# Reshaping a minibinder against a TIGR02444 family protein

The surface this binder covers is mostly helical. Tryptophans, a valine, leucines and prolines give it a greasy character, with glutamines and glutamates among and beside them. It belongs to a TIGR02444 family protein from Gammaproteobacteria.

Target sequence: MDAREQTYEQEQLSAQERLWRFATAVYAVPAVAKACIAAQEQWAADVNLMLYVSWCAREVRQLSVDDIRTAQERCHPWREQVILPLRRQRVAWRGQDSCAQEYAEIKKLELQAERSQLDMLATLFEEGDTAQAPTEQDSLEEAVLLRQHLQLLATLYGLDKDVFEPFHSALCSV

Starting binder, 81 residues: MKEFKKTYRDSSGVIFTLRIVDEDDDDDDDDDDDGKLKTYRVRLESSDGNEVTKKLKLRSFEHAKQIGELLFQIFIFQQQQ

Predicted complex (target, then binder):
């Protein structure tokens, strides 16, 4: 009885909830988290956008470079005006006993802002689905899409197309 | 009762207001730096009718102002979308 109810609820999950579950599940894997932190520190990469394009591959949704550009542009003001300022304040309070409560409060606000970015991306995913399968001849599989999406994202950032290979490798070990 | 207020007018003429008050008592201490955990009410409003209120449990009025100013910028940004 209960197992059937849980299965039914999972089948009705919104794109927002499916993306959130994907992001939290893969980020819980230490190798993935390490690769995300490295990308963020080395290239100022938007980890939520890396997670989004990977999730789209898991959903077998092919993204063009224009789709990824749209996602980045949709989220860029939120990242610059909301997420990064909150993160800077959290880092400034990290490790100070006299600021432990402030750190906890700002950390909650930062997490909410990160969830909001993923929700924006999931909404964009729903908007972009015109209910048509890829019209390309080859049946692109999840693994092919994952590499393609990460390479397109790197190129969109003006980086070498393979800079996200450590993240790709970590994610494939999940 | 200590209060902090800040206003901002955007290019379209909308006025945004941040108010922060210490809710927990009015014993008229001039400064919240005594380290006691207090509840601060942060109110954000715009002249076109939007309003958000948050309560923060913090040990410093100065830190409440810092968080409040971040929330203010977020609020302004969200209203301009």
């Amino acid at each position: 009885m209960d197992a059937r109810e849980q299965t039914y609820e999972q089948e009705q999950l919104s794109a927002q909830e499916r993306l959130w579950r994907f992001a939290t599940a893969v980020y819980a894997v230490p190798a993935v988290a390490k690769a995300c932190i490295a990308a963020q520190e080395q290239w100022a990469a938007d980890v939520n956008l890396m997670l989004y394009v990977s999730w789209c591959a898991r959903e077998v949704r092919q993204l063009s470079v224009d789709d990824i550009r749209t996602a980045q542009e949709r989220c860029h003001p939120w990242r610059e005006q909301v997420i990064l300022p909150l993160r800077r304040q959290r880092v400034a309070w990290r490790g100070q006993d006299s600021c432990a409560q402030e750190y906890a409060e700002i950390k909650k606000l930062e997490l909410q802002a990160e969830r909001s970015q993923l929700d924006m991306l999931a909404t964009l995913f729903e908007e972009g689905d015109t209910a048509q399968a890829p019209t390309e001849q080859d049946s692109l599989e999840e693994a092919v899409l994952l590499r393609q999406h990460l390479q397109l994202l790197a190129t969109l950032y003006g980086l070498d197309k393979d800079v996200f290979e450590p993240f790709h490798s970590a994610l494939c070990s999940v | 009762m200590k209060e902090f207020k800040k206003t901002y007018r955007d290019s379209s003429g909308v006025i945004f207001t941040l108010r922060i008050v210490d809710e927990d008592d009015d014993d008229d201490d001039d400064d919240d730096d005594d380290g006691k955990l207090k509840t601060y009410r942060v109110r954000l409003e715009s002249s076109d009718g939007n309003e958000v209120t948050k309560k923060l449990k913090l040990r410093s009025f100065e830190h409440a102002k810092q968080i409040g100013e971040l929330l203010f910028q977020i609020f302004i940004f969200q209203q301009q979308q």

Nothing here is measured: the structures and the effects on binding all come from computer prediction.

The binder lays its helix along the target from Trp78 to Trp93, while a strand and nearby loops meet the target around Gln101, Glu102 and Glu105. Each variant is made from, and compared with, the best design so far, called the baseline. Replacements always refer to binder residues.

## Gln66Asn/Ile67Ser

Gln66 and Ile67 are neighbors on the binder's helix, and both rest against the target's Trp93. After these replacements, the binder shows a large loss in predicted affinity relative to the baseline.

The variant has no reliable bound pose, so its contacts cannot be read. Both new side chains are shorter and polar, which probably leaves the tryptophan ring poorly covered. The starting design remains the baseline.

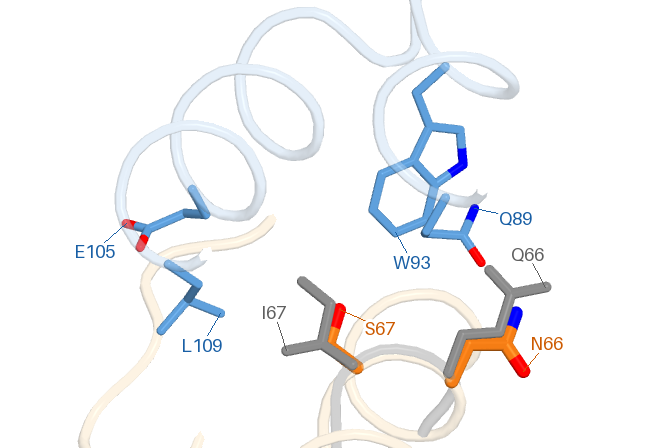
Gln66Asn/Ile67Ser overlaid on the baseline pose, with old side chains in gray, new ones in orange, and the target's Gln89, Trp93, Glu105 and Leu109 in blue. The close-ups each come from a single predicted structure, whose polar contacts are dashed; the text follows the consensus of the predictions, so the two can differ.

## Ser60Asn/Gln66Ile

The binder's Ser60 sits in a loop and only grazes the target's Glu102, while Gln66 lies against Trp93. With this pair, the binder is predicted to hold the target more tightly.

Asn60 also just grazes Glu102, but Ile66 now meets the target's Gln89 as well as Trp93. A few contacts elsewhere drop away, including binder Ile74 with target Leu86. A nonpolar side chain plausibly suits the tryptophan better than an amide does, though neither replacement is tested alone. Both enter the baseline.

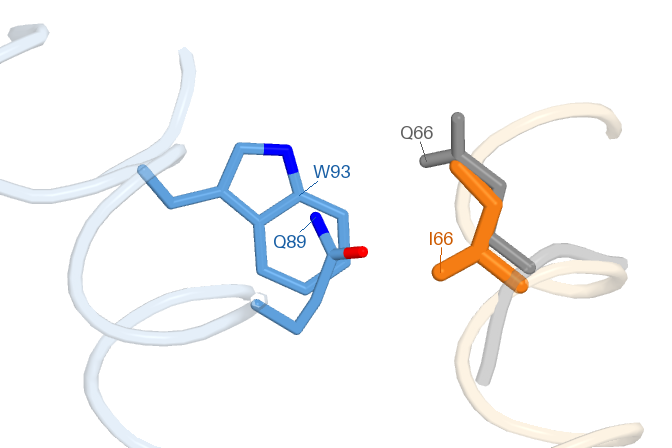
Gln66Ile beside the target's Gln89 and Trp93.

## Arg59Leu/Phe77Gln

The binder's Arg59, in the same loop, hydrogen bonds to the backbone of the target's Ser98 and makes a backbone hydrogen bond with Glu102. Phe77, near the end of the binder's helix, covers the target's Pro77, Trp78 and Gln81. In the model, this variant associates with the target far less readily than the baseline.

No dependable pose emerges. Leucine has no side-chain hydrogen bonding groups, and glutamine puts an amide against nonpolar rings. Either change, or the combination, could be responsible. The baseline stays.

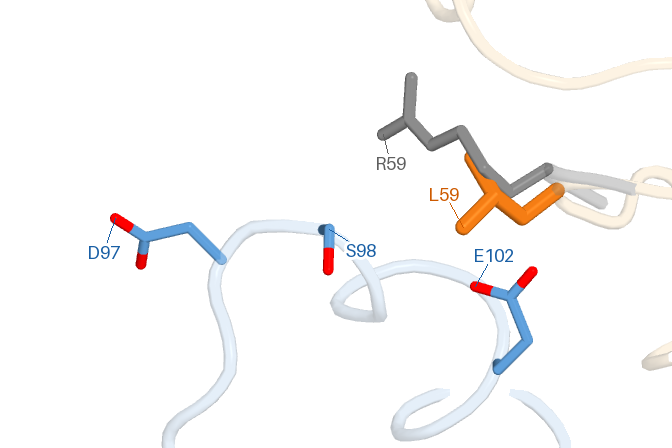
Arg59Leu overlaid on the baseline pose, near the target's Asp97, Ser98 and Glu102.

## His63Lys/Leu71Ile

On the binder's helix, His63 touches the target's Trp93 and Glu102 and hydrogen bonds to the latter, while Leu71 rests on Leu109. Following these replacements, predicted binding is enhanced.

Lys63 gives up the hydrogen bond but keeps both neighbors and reaches the target's Cys99. Ile71 stays on Leu109. The binder's Leu58 and Arg59 now lie against the target's Gln101, with Arg59 hydrogen bonding to it, while binder Gln78 leaves target Trp78. Lysine may fit because its long stem can lie along the tryptophan while its positive charge complements the glutamate. The gain belongs to the pair, and both are carried forward.

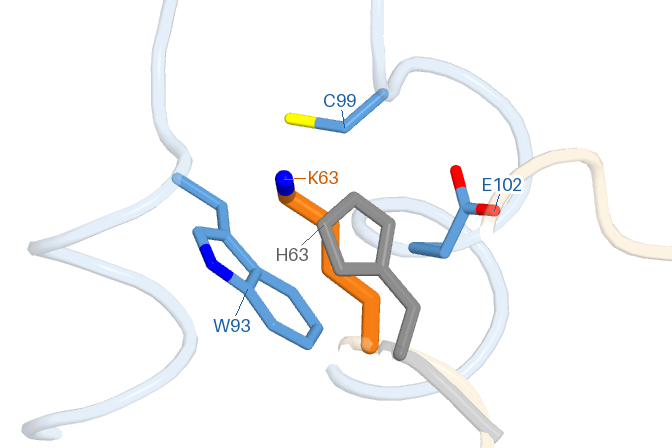
His63Lys among the target's Trp93, Cys99 and Glu102.

## Val42Ile/Val52Ser

These valines lie on binder strands, and neither has a lasting contact with the target. After the replacements, predicted affinity is about level with the baseline.

The new side chains also stay clear of the target, which probably explains why they matter so little. Neither is kept.

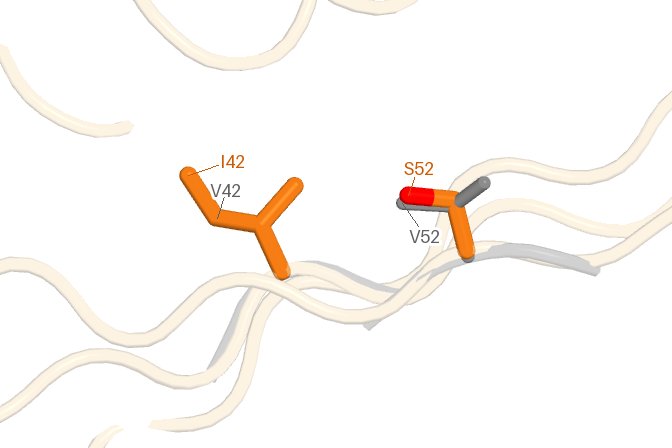
Val42Ile/Val52Ser, with no target residue near enough to draw.

## Lys57Asn/Ile71Val

The binder's Lys57, on the strand beside the interface, brushes the target's Gln101, and Ile71 sits on Leu109. With this pair, the modelled binder appears to bind about as tightly as before.

Asn57 remains marginal, Val71 still reaches Leu109, and binder Gln78 regains target Trp78. Leucine, isoleucine and valine all make the contact at position 71, suggesting some freedom in aliphatic size. The baseline is unchanged.

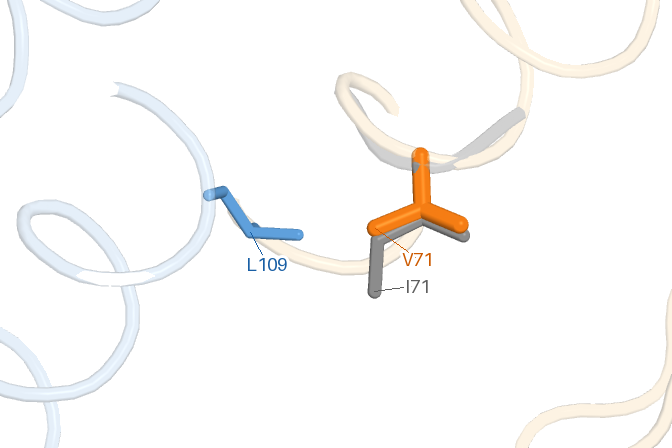
Ile71Val next to the target's Leu109.

## Asn60Arg/Phe77Leu

In the current baseline, the binder's Asn60 makes a backbone hydrogen bond with the target's Glu102, and Phe77 covers Pro77, Trp78 and Gln81. The variant is expected to associate about as readily as the baseline.

Arg60 preserves the bond, as one would expect of a main-chain interaction. Leu77 lets go of the target's Pro77 but keeps Trp78 and Gln81. The binder's Gln73 gains a hydrogen bond to target Gln81, and its Gln78 touches target Trp78. An aromatic ring seems dispensable at position 77. Neither replacement is retained.

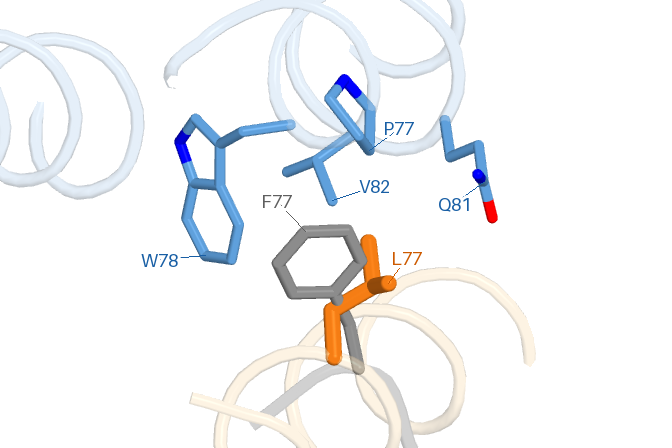
Phe77Leu facing the target's Pro77, Trp78, Gln81 and Val82.

## Thr53Val/Lys55Thr

Both positions are on the binder strand leading toward the interface loop, and neither touches the target consistently. Following the replacements, computed binding is essentially unaltered.

Valine and threonine are branched residues that suit strands, but here they find no steady partner on the target. The baseline stands.

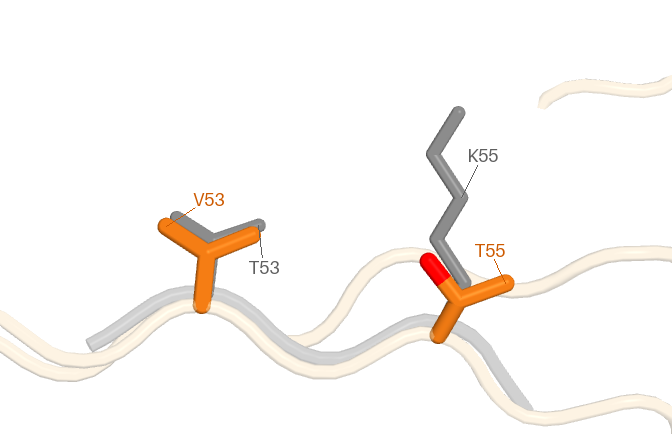
Thr53Val/Lys55Thr, with no target residue within drawing range.

## Lys57Tyr/Phe77Asn

The binder's Lys57 skims the target's Gln101, while Phe77 lies over the patch around Trp78. After these replacements, the binder shows a loss in predicted affinity.

Tyr57 makes a backbone hydrogen bond with Gln101. Asn77 touches the target's Trp78, Gln81 and Val82 and hydrogen bonds to Gln81. Other contacts appear too, including a hydrogen bond from binder Lys63 to the backbone of target Ser98. However, the binder's Leu37 leaves Gln101, Leu58 leaves Glu102, and Arg59 loses its bond to Gln101.

The bulky tyrosine may disturb that region, or the amide may be costly to bury beside Trp78. Either way, new hydrogen bonds do not guarantee a better design, and the variant is set aside.

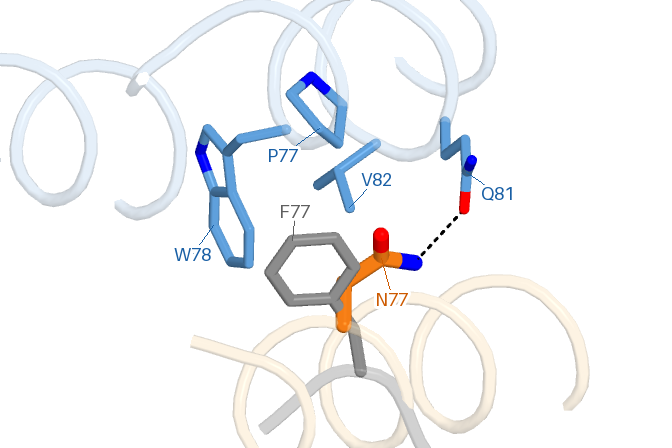
Phe77Asn with the target's Pro77, Trp78, Gln81 and Val82.

## Lys63Gln/Ile74Met

The binder's Lys63 spans the target's Trp93, Cys99 and Glu102, and Ile74, further along the helix, rests on Val82. With this pair, the binder is predicted to bind less tightly.

Met74 keeps Val82, but Gln63 no longer reaches Cys99. The binder's loop also loses the Arg59 bond to Gln101 and the Asn60 backbone bond to Glu102, although binder Gln78 regains target Trp78. Removing a positive charge beside the glutamate is a plausible cause, but the methionine may contribute. Neither is kept.

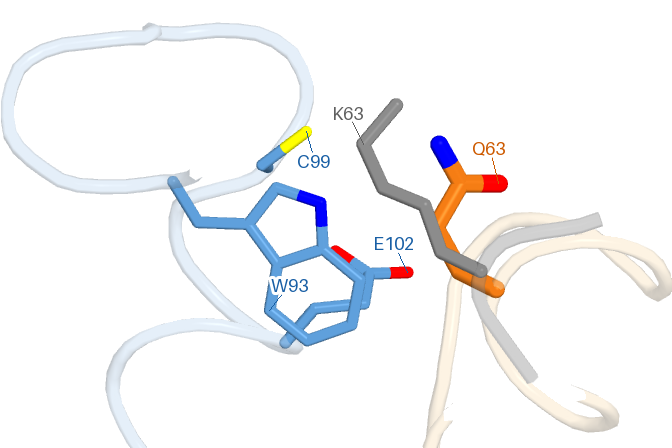
Lys63Gln near the target's Trp93, Cys99 and Glu102.

## Lys57Ser/Arg59Tyr

The binder's Lys57 hardly meets the target's Gln101, whereas Arg59 lies against it, hydrogen bonds to it, and makes a backbone bond with Glu102. The modelled variant associates about as readily as the baseline.

Ser57 stays peripheral. Tyr59 lacks the bond to Gln101 but lies against both Gln101 and Glu102 and retains the backbone bond. Ring packing may compensate for the lost interaction. The baseline carries on unchanged.

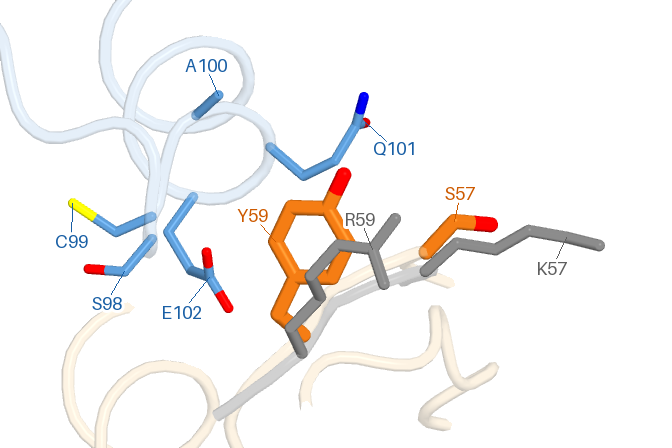
Lys57Ser/Arg59Tyr along the target's Ser98, Cys99, Ala100, Gln101 and Glu102.

## Leu56Ile/Ile67Met

The binder's Leu56 reaches from its strand to the target's Glu105. Ile67 is by now nestled among the target's Trp93, Glu102, Glu105 and Ile106. Following these replacements, predicted binding is reduced.

Ile56 has no steady contact, and Met67 loses Glu102 while keeping its other neighbors. The binder's Arg59 comes away from Gln101, and Asn60 loses its backbone bond to Glu102. Both replacements remain hydrophobic, so shape is the likelier issue: branching moves closer to the backbone at 56 and disappears at 67. The variant is dropped.

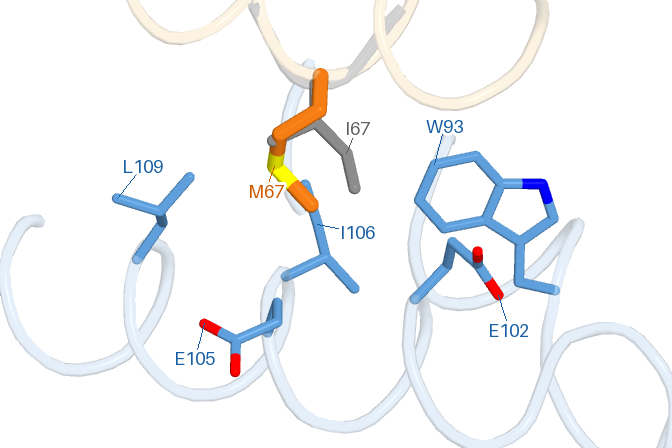
Ile67Met surrounded by the target's Trp93, Glu102, Glu105, Ile106 and Leu109.

## Asn60Tyr/Phe77Gly

The binder's Asn60 holds the target's Glu102 through a backbone bond, and Phe77 covers Pro77, Trp78 and Gln81. After these replacements, the binder shows rough parity with the baseline in predicted affinity.

Tyr60 keeps the bond, while Gly77 only skims Trp78. New contacts form between binder Ile74 and target Leu109, binder Gln78 and target Trp78, and binder Gln81 and target Met120. These may offset the missing ring, though the contacts do not fully explain why its removal costs so little. The baseline stays.

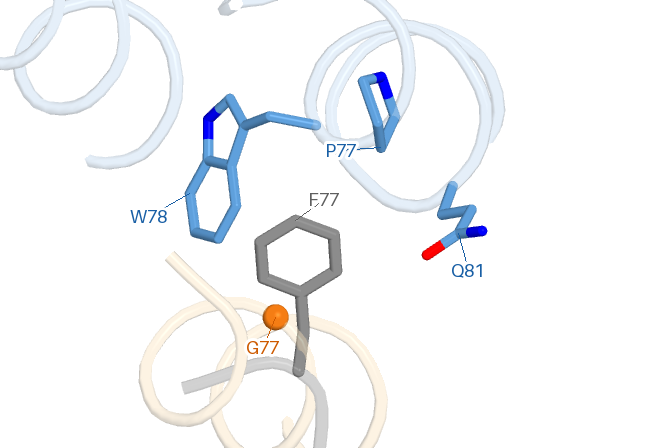
Phe77Gly opposite the target's Pro77, Trp78 and Gln81.

## Lys63Gln/Leu70Gly

The binder's Lys63 contacts the target's Trp93, Cys99 and Glu102, and Leu70, in mid-helix, sits against Pro85, Leu86 and Gln89. With this pair, the binder is expected to bind far less tightly.

Gln63 again misses Cys99, and Gly70 retains only a faint touch on Leu86. The binder's Leu58 and Arg59 lose Gln101, while its Ile74 and Phe77 pick up the target's Leu109 and Met120, respectively. The drop exceeds that of Lys63Gln/Ile74Met, which points toward position 70. Glycine probably leaves a hydrophobic gap and may weaken the helix. Neither replacement is kept.

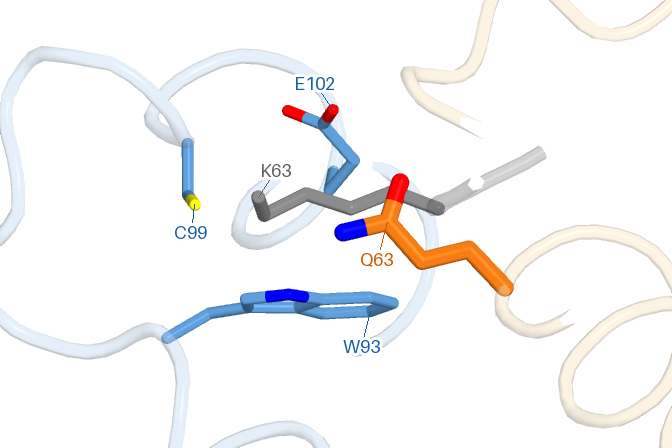
Lys63Gln shown with the target's Trp93, Cys99 and Glu102.

## Arg59His/Asn60Ser

Both binder loop residues make backbone hydrogen bonds with the target's Glu102, and Arg59 also touches and bonds to Gln101. The variant is predicted to associate about as readily as the baseline.

Both backbone bonds survive. His59 loses the bond to Gln101 but spreads over the target's Ser98, Cys99, Gln101 and Glu102. As with tyrosine, a polar ring seems an adequate substitute for arginine. The baseline is retained.

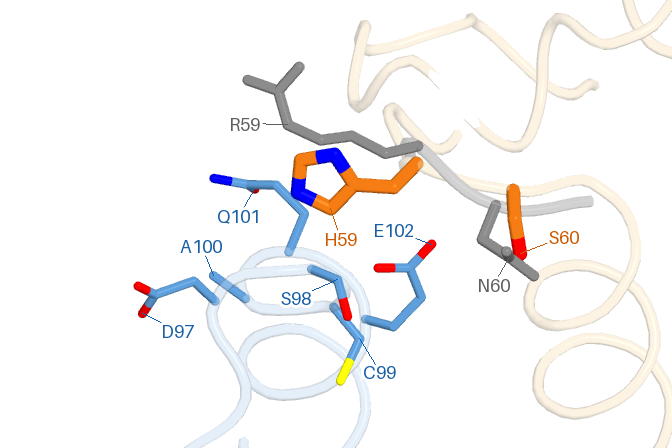
Arg59His/Asn60Ser beside the target's loop region, from Asp97 to Glu102.

## The resulting design

The best design carries Ser60Asn/His63Lys/Gln66Ile/Leu71Ile. Its predicted binding is far better than that of the starting design, and its interface is modelled with confidence.

Final sequence: MKEFKKTYRDSSGVIFTLRIVDEDDDDDDDDDDDGKLKTYRVRLESSDGNEVTKKLKLRNFEKAKIIGELIFQIFIFQQQQ

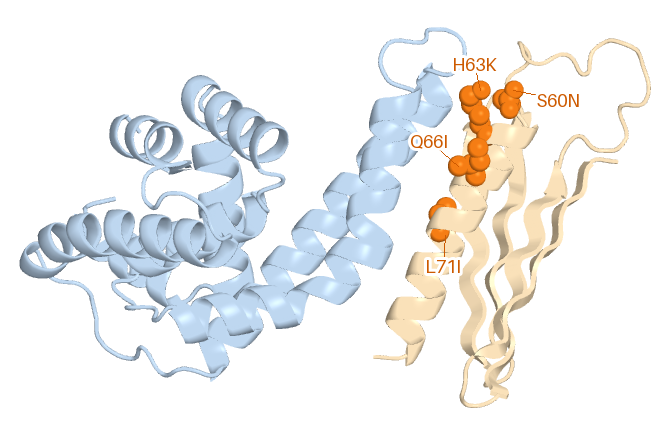
The final complex, with the target in pale blue, the binder in pale orange, and side chains that differ from the start as orange spheres.

## What this target wants from a binder

Since replacements come in pairs, preferences at single positions are inferences. The predictions favor a hydrophobic face on the binder's helix: Ile66 against the target's Gln89 and Trp93, Ile67 between Trp93 and Ile106, and Leu70 over Pro85 and Leu86. Aliphatic residues at 71 and 74 extend that face to the target's Leu109 and Val82. At binder position 63, they favor a long, positive lysine near the target's Trp93, Cys99 and Glu102.

Beside the helix, the favored designs keep binder Leu56 on target Glu105, binder Leu37 and Leu58 on target Gln101, and backbone hydrogen bonds from positions 59 and 60 to Glu102. Position 59 accepts arginine, tyrosine or histidine, and 60 is broadly tolerant. Position 77 accepts phenylalanine, leucine or even glycine, while changes at 42, 52, 53 and 55 make little predicted difference.

The predictions disfavor variants with short polar residues at 66 and 67, glycine at 70, glutamine at 63, or Leu56Ile/Ile67Met. Amides at 77 also warrant caution, as do their partners in those variants, Tyr57 and Leu59.